The target was the PadR N-terminal domain-containing transcription regulator, and the binder a helical miniprotein of 72 residues.

Target sequence: MDTTQMLKGLLEGCILKIIQKKTVYGYEMITLLSTYGLNMVSEGSIYPILLKLQKQQLILGEMRPSSEGPKRKYYTLTPSGEAYLQQFEKQWTVISTGVNNIIEKENEG

Starting binder: GIIEEVAEKAEKAKSEADLLDYLEQVFEEHPDELVEESGPGSDDEDEILEILAKMFEDLKKIAFREWRKYKQ

Modelled complex:
């Protein structure tokens, strides 16, 4: 199993969390994922997911002017997106705690 | 269509970030072409995302190739 397979289903939650923290545009999202250590994620993966999240009305895209170059599409969470993210965080907390306990927990005598 | 629009946008891009922003807009504005290339009747959301990812990477290659012509 490679890292990409392990990341499937988690990436949407990661993207939503980043958007909750800061209104971002697509290229900025890629940069931020890299700073969190997820630099294996390509533009080809991120932009289709952003489209999916918009179609599901979990995020809103808004065109904003740039000083030079194209207008950029900035993303914010909708109320549905906030709810989805809360469920993701709850589920990830349960799963990550259990996995980490199995990996790191020592036997006690 | 989509390739011609990519070439037009590449001429105007001033940076990699601009080019990727243009590509995102083109990608979103041509849903019928994206549906046709993803194939008829695919119901698997993961499979559809993989097809769209490959299409985006192909468009990116075309866009950067065209962009380099104008940046020397």

The site combined a helical face of the target, bearing Tyr27, Glu43, Gly44, Tyr47 and Pro48, with a basic stretch of loop and strand from Pro70 to Lys73. The binder met it with helices 2 and 4. All structures and binding effects here were computed, not measured.

## Mutant 1: E16K/K60W

E16K/K60W was predicted to bind more tightly than the starting design and became the parent, the design on which further mutations were made. Binder Glu16 had sat near the like charge of target Glu43, whereas Lys16 formed a salt bridge with it and lay against target Tyr27. Position 60 traded its own bridge to Glu43 for tryptophan packing over Glu43 and Gly44. Either change could have helped.

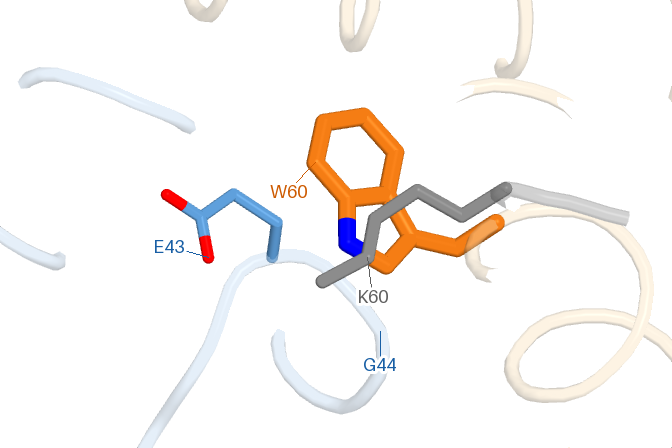
K60W beside target Glu43 and Gly44, with the old side chain gray, the new one orange and target residues blue. These views use one predicted model apiece and draw its polar contacts as dashes; some don't hold up in repeat predictions, and the text doesn't count them.

## Mutant 2: E28Y/E50K

The sequence containing E28Y/E50K bound far more loosely in the prediction and could not be placed reliably on the target. Binder Glu28 had paired with target Lys73 and hydrogen-bonded to target Tyr47, while binder Glu50 had paired with target Lys8. Removing two acids that faced lysines was the likely cost.

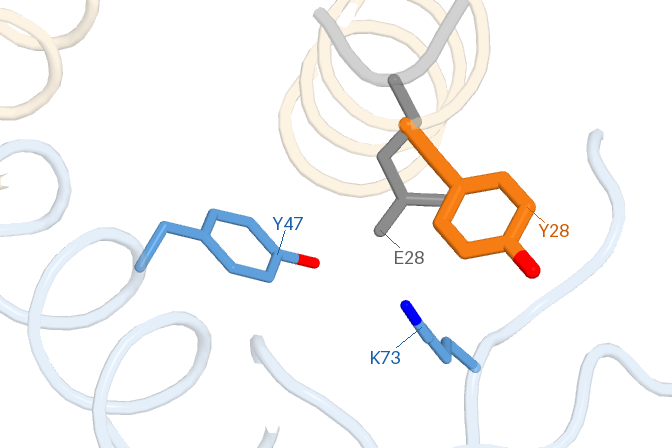
E28Y with target Tyr47 and Lys73.

## Mutant 3: E24W/E28Q/F56H

Relative to the parent, E24W/E28Q/F56H was predicted to bind much worse, and its pose was uncertain. All three original side chains had touched target Tyr47. Glutamine lacks the charge to pair with target Lys73, histidine is more polar than phenylalanine, and tryptophan adds bulk, but their effects could not be separated.

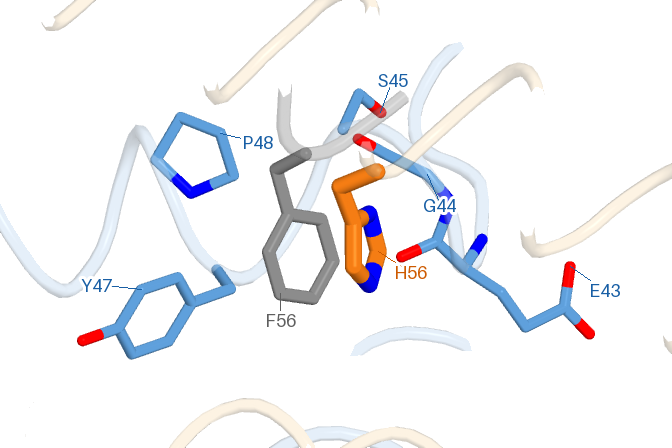
F56H, laid onto the parent's pose, with target Gly44, Tyr47 and Pro48.

## Mutant 4: F27R/E57S

F27R/E57S was flagged as probably far looser than the parent, with no dependable model of the complex. Binder Phe27 had rested on target Tyr47, and binder Glu57 on target Gly44. Arginine may have been a poor substitute for an aromatic ring so near target Lys73.

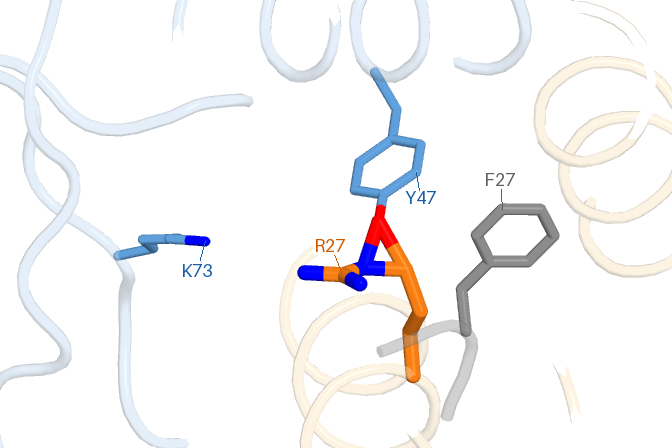
F27R with target Tyr47 and Lys73.

## Mutant 5: Q25N/E66Q

The sequence containing Q25N/E66Q was computed to bind more tightly and was carried forward. Binder Gln25 had leaned on target Met63; the shorter Asn25 instead lay against target Lys71 and hydrogen-bonded to its backbone. That bond seemed the likelier contributor, since position 66 made no lasting contact. The bridge from binder Glu50 to target Lys8 disappeared, suggesting it was dispensable.

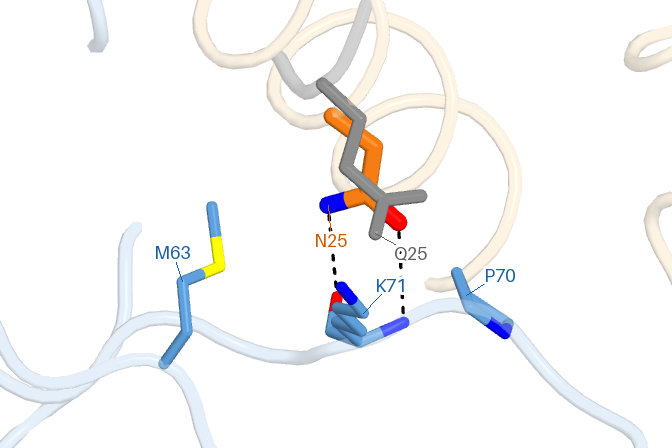
Q25N with target Met63, Pro70 and Lys71.

## Mutant 6: L20F/E28D

Relative to the parent, L20F/E28D was expected to bind about the same, and it was not kept. Binder Phe20 retained the leucine's contacts and also reached target Gly26 and Tyr47. Binder Asp28 preserved the bridge to target Lys73 but lost the hydrogen bond to Tyr47, so gains and losses may have cancelled.

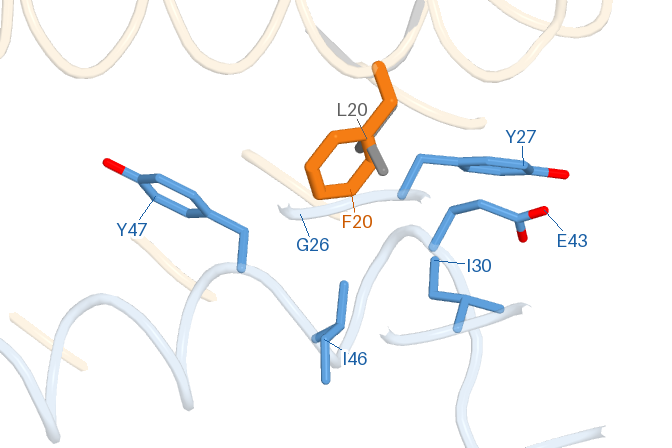
L20F among target Gly26, Tyr27, Glu43, Ile46 and Tyr47.

## Mutant 7: K9L/I48K

K9L/I48K was modelled as tighter than the parent and replaced it. Neither position touched the target consistently, before or after. Elsewhere, target Lys55 gained a backbone hydrogen bond with binder Glu45 and a salt bridge with binder Asp46. The effect may have been indirect, as the mutated residues' own contacts did not explain it.

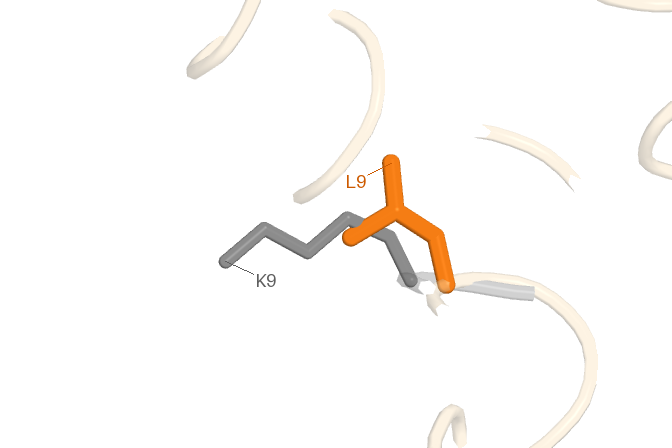
K9L, with no target residue close enough to be drawn.

## Mutant 8: K16F/A53M

The sequence containing K16F/A53M was predicted to bind much more loosely. Binder Phe16 still lay against target Tyr27 and Glu43 but could not form the lysine's salt bridge. Binder Met53 touched target Pro48, as alanine had. The lost charge pair was a plausible cause, though methionine may also have crowded the proline.

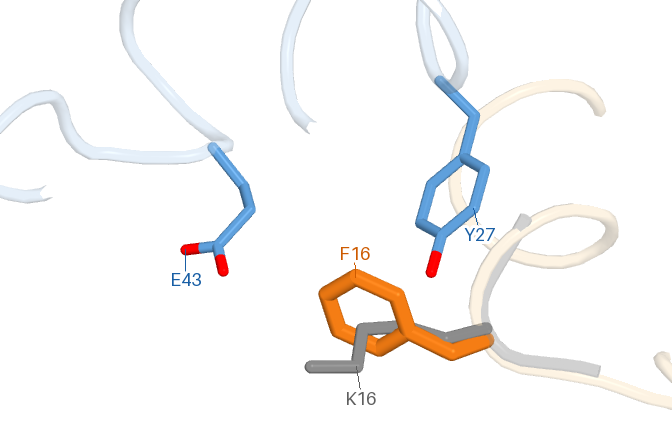
K16F with target Tyr27 and Glu43.

## Mutant 9: E45K/W60F

Against the parent, E45K/W60F had far worse computed binding. Binder positions 45 and 46 both lost their links to target Lys55, perhaps because the new lysine repelled it. Binder Phe60 still covered target Glu43 and Gly44, but with a smaller ring and no side-chain hydrogen-bond donor.

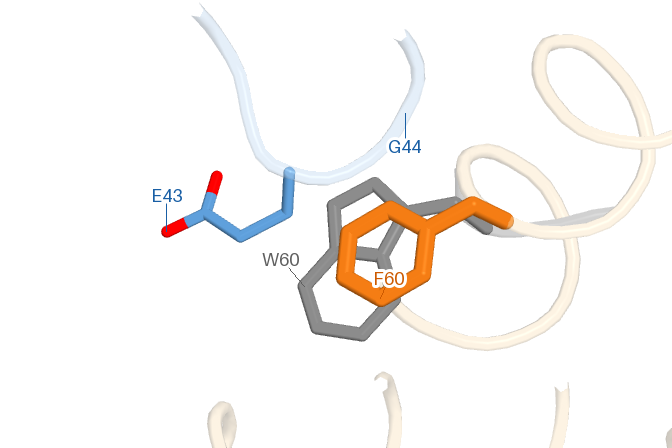
W60F with target Glu43 and Gly44.

## Mutant 10: D21V/N25K

D21V/N25K came out looser than the parent in the prediction. Binder Val21 stayed against target Pro70 and Arg72 but gave up the salt bridge to the arginine. Binder Lys25 lost the asparagine's bond to the target Lys71 backbone and found no stable partner. Losing an acid and adding a base probably suited this positive stretch poorly.

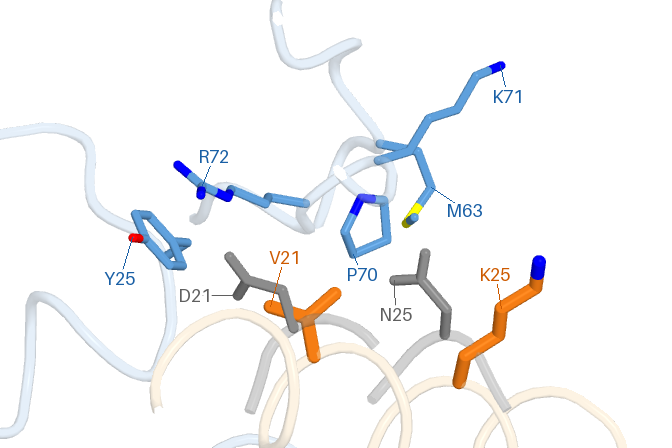
D21V/N25K with target Met63, Pro70, Lys71 and Arg72.

## Mutant 11: L20F/D21S/E28D

The sequence containing L20F/D21S/E28D was predicted to bind more tightly and became the parent. Binder Phe20 settled among target Gly26, Tyr27, Ile30 and Tyr47, where leucine had touched Tyr27 and Glu43. Binder Ser21 replaced the salt bridge to target Arg72 with a hydrogen bond, and binder Asp28 kept both the Tyr47 hydrogen bond and the bridge to target Lys73. Binder Trp60 also gained a hydrogen bond to Glu43.

Because L20F/E28D had been neutral earlier, the serine may have tipped the balance. The parent had since acquired K9L/I48K, however, so the comparison was not clean.

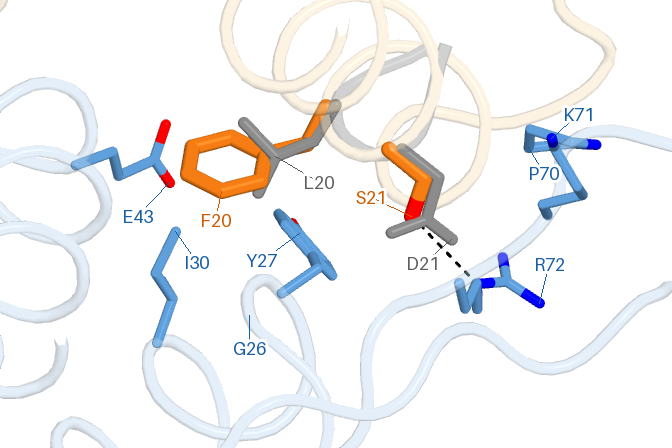
L20F/D21S with target Gly26, Tyr27, Ile30, Pro70 and Arg72.

## Mutant 12: F27A/G41K/A53G

Relative to the new parent, F27A/G41K/A53G was expected to bind worse. Binder Ala27 still reached target Tyr47, but binder Gly53 only grazed target Pro48, and loop position 41 remained off the interface. Binder Phe20 and Asp28 also lost their packing against Tyr47, suggesting that the smaller side chains had slackened the fit.

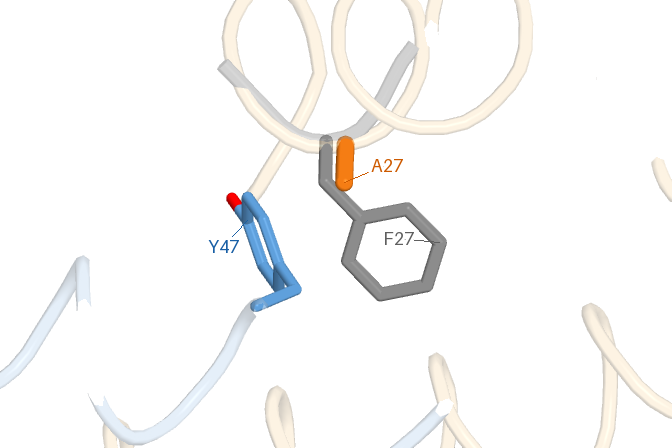
F27A with target Tyr47.

## Mutant 13: A53S/D58E

A53S/D58E was essentially indistinguishable from the parent in predicted binding and was not adopted. Binder Ser53 met target Pro48 as alanine had, and position 58 had no persistent contact with either acid. The space beside the proline apparently tolerated a small polar side chain.

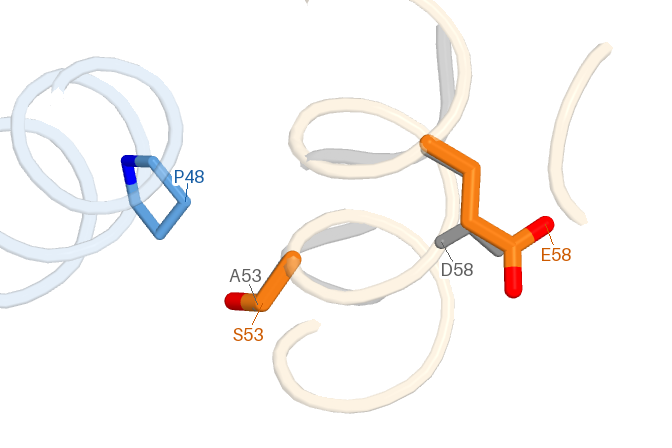
A53S/D58E with target Pro48.

## Mutant 14: K16T/Y22M/F56L

The sequence containing K16T/Y22M/F56L bound far more loosely in the model. Binder Thr16 hydrogen-bonded to target Tyr27 but forfeited the bridge to target Glu43. Binder Met22 kept target Pro70 and lost Gly69, while binder Leu56 kept target Tyr47 and lost Gly44 and Pro48. Both the missing charge and the reduced aromatic coverage could have contributed.

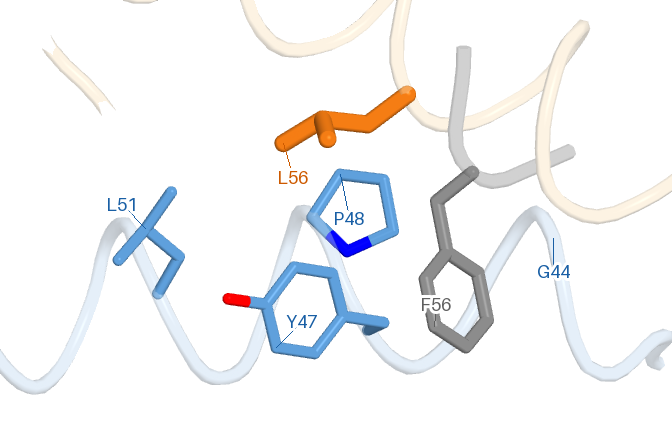
F56L with target Gly44, Tyr47, Pro48 and Leu51.

## Mutant 15: F20L/E24L/A53S

Compared with the parent, F20L/E24L/A53S was predicted to bind worse. Binder Leu20 stayed on target Tyr27 but exchanged Gly26, Ile30 and Tyr47 for Glu43 and Ile46. Binder Leu24 and Ser53 kept their predecessors' contacts, yet the hydrogen bonds from binder Ser21 and Asp28 vanished. With A53S tolerated earlier, suspicion fell on the two leucines.

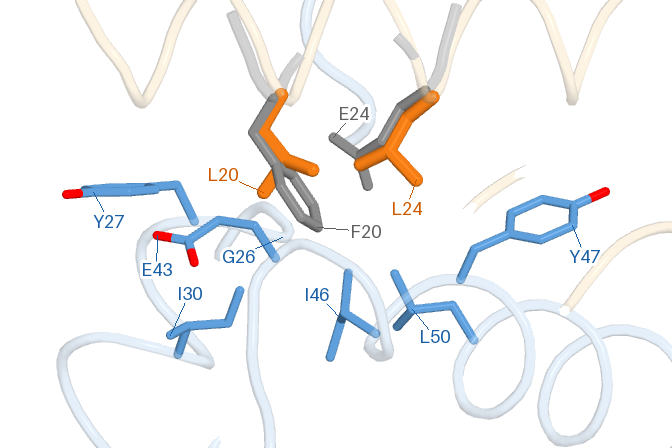
F20L/E24L with target Tyr27, Ile30, Glu43, Ile46 and Tyr47.

## Mutant 16: A17F/Y22W/N25D

A17F/Y22W/N25D was computed to be much looser than the parent. Binder Phe17 touched only target Tyr27, as alanine had, and binder Trp22 lost target Gly69. Binder Asp25 lost the bond to the target Lys71 backbone and merely brushed target Met63. The larger rings gained no partners, and aspartate may have lacked a needed hydrogen-bond donor.

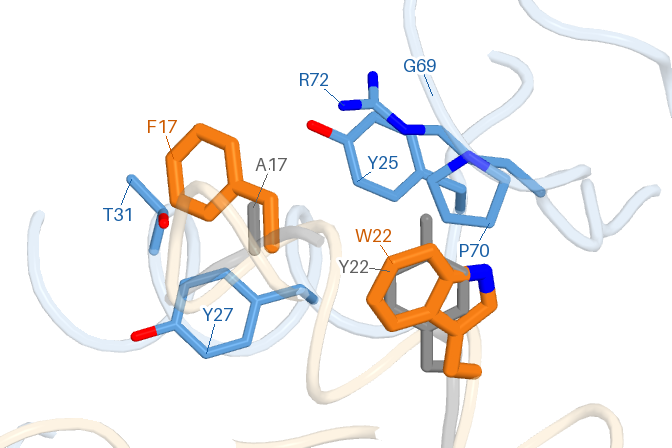
A17F/Y22W with target Tyr27, Gly69, Pro70 and Arg72.

## What the predictions favored

The best design was mutant 11, predicted to bind far better than the start. It carried K9L/E16K/L20F/D21S/Q25N/E28D/I48K/K60W/E66Q.

Final binder: GIIEEVAELAEKAKSKADLFSYLENVFDEHPDELVEESGPGSDDEDEKLEILAKMFEDLWKIAFRQWRKYKQ

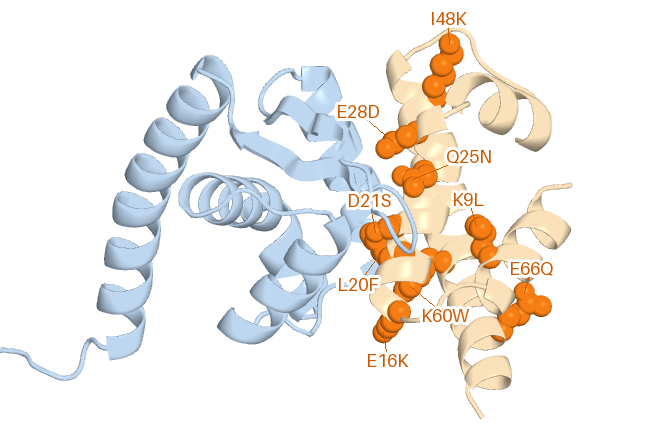
The final complex, with the target pale blue, the binder pale orange and side chains that differ from the start as orange spheres.

Mutations always came in groups, so individual preferences remained inferences. On the target's helical face, the predictions favored aromatic binder residues: Phe20 between target Tyr27 and Tyr47, Phe27 and Phe56 around that same Tyr47, and Trp60 over target Glu43 and Gly44. Binder position 53 suited a small alanine or serine against target Pro48.

Around this core they favored matched polar partners: a lysine at binder position 16 for target Glu43, a small hydrogen-bonding residue at 21 for target Arg72, asparagine at 25 for the target Lys71 backbone, and an acid at 28 for target Lys73. The changes to avoid, by these predictions, were removing the charges at 16 or 28, shrinking the core aromatics, adding bulk at 17, 22 or 53, and placing positive residues opposite the target's lysines.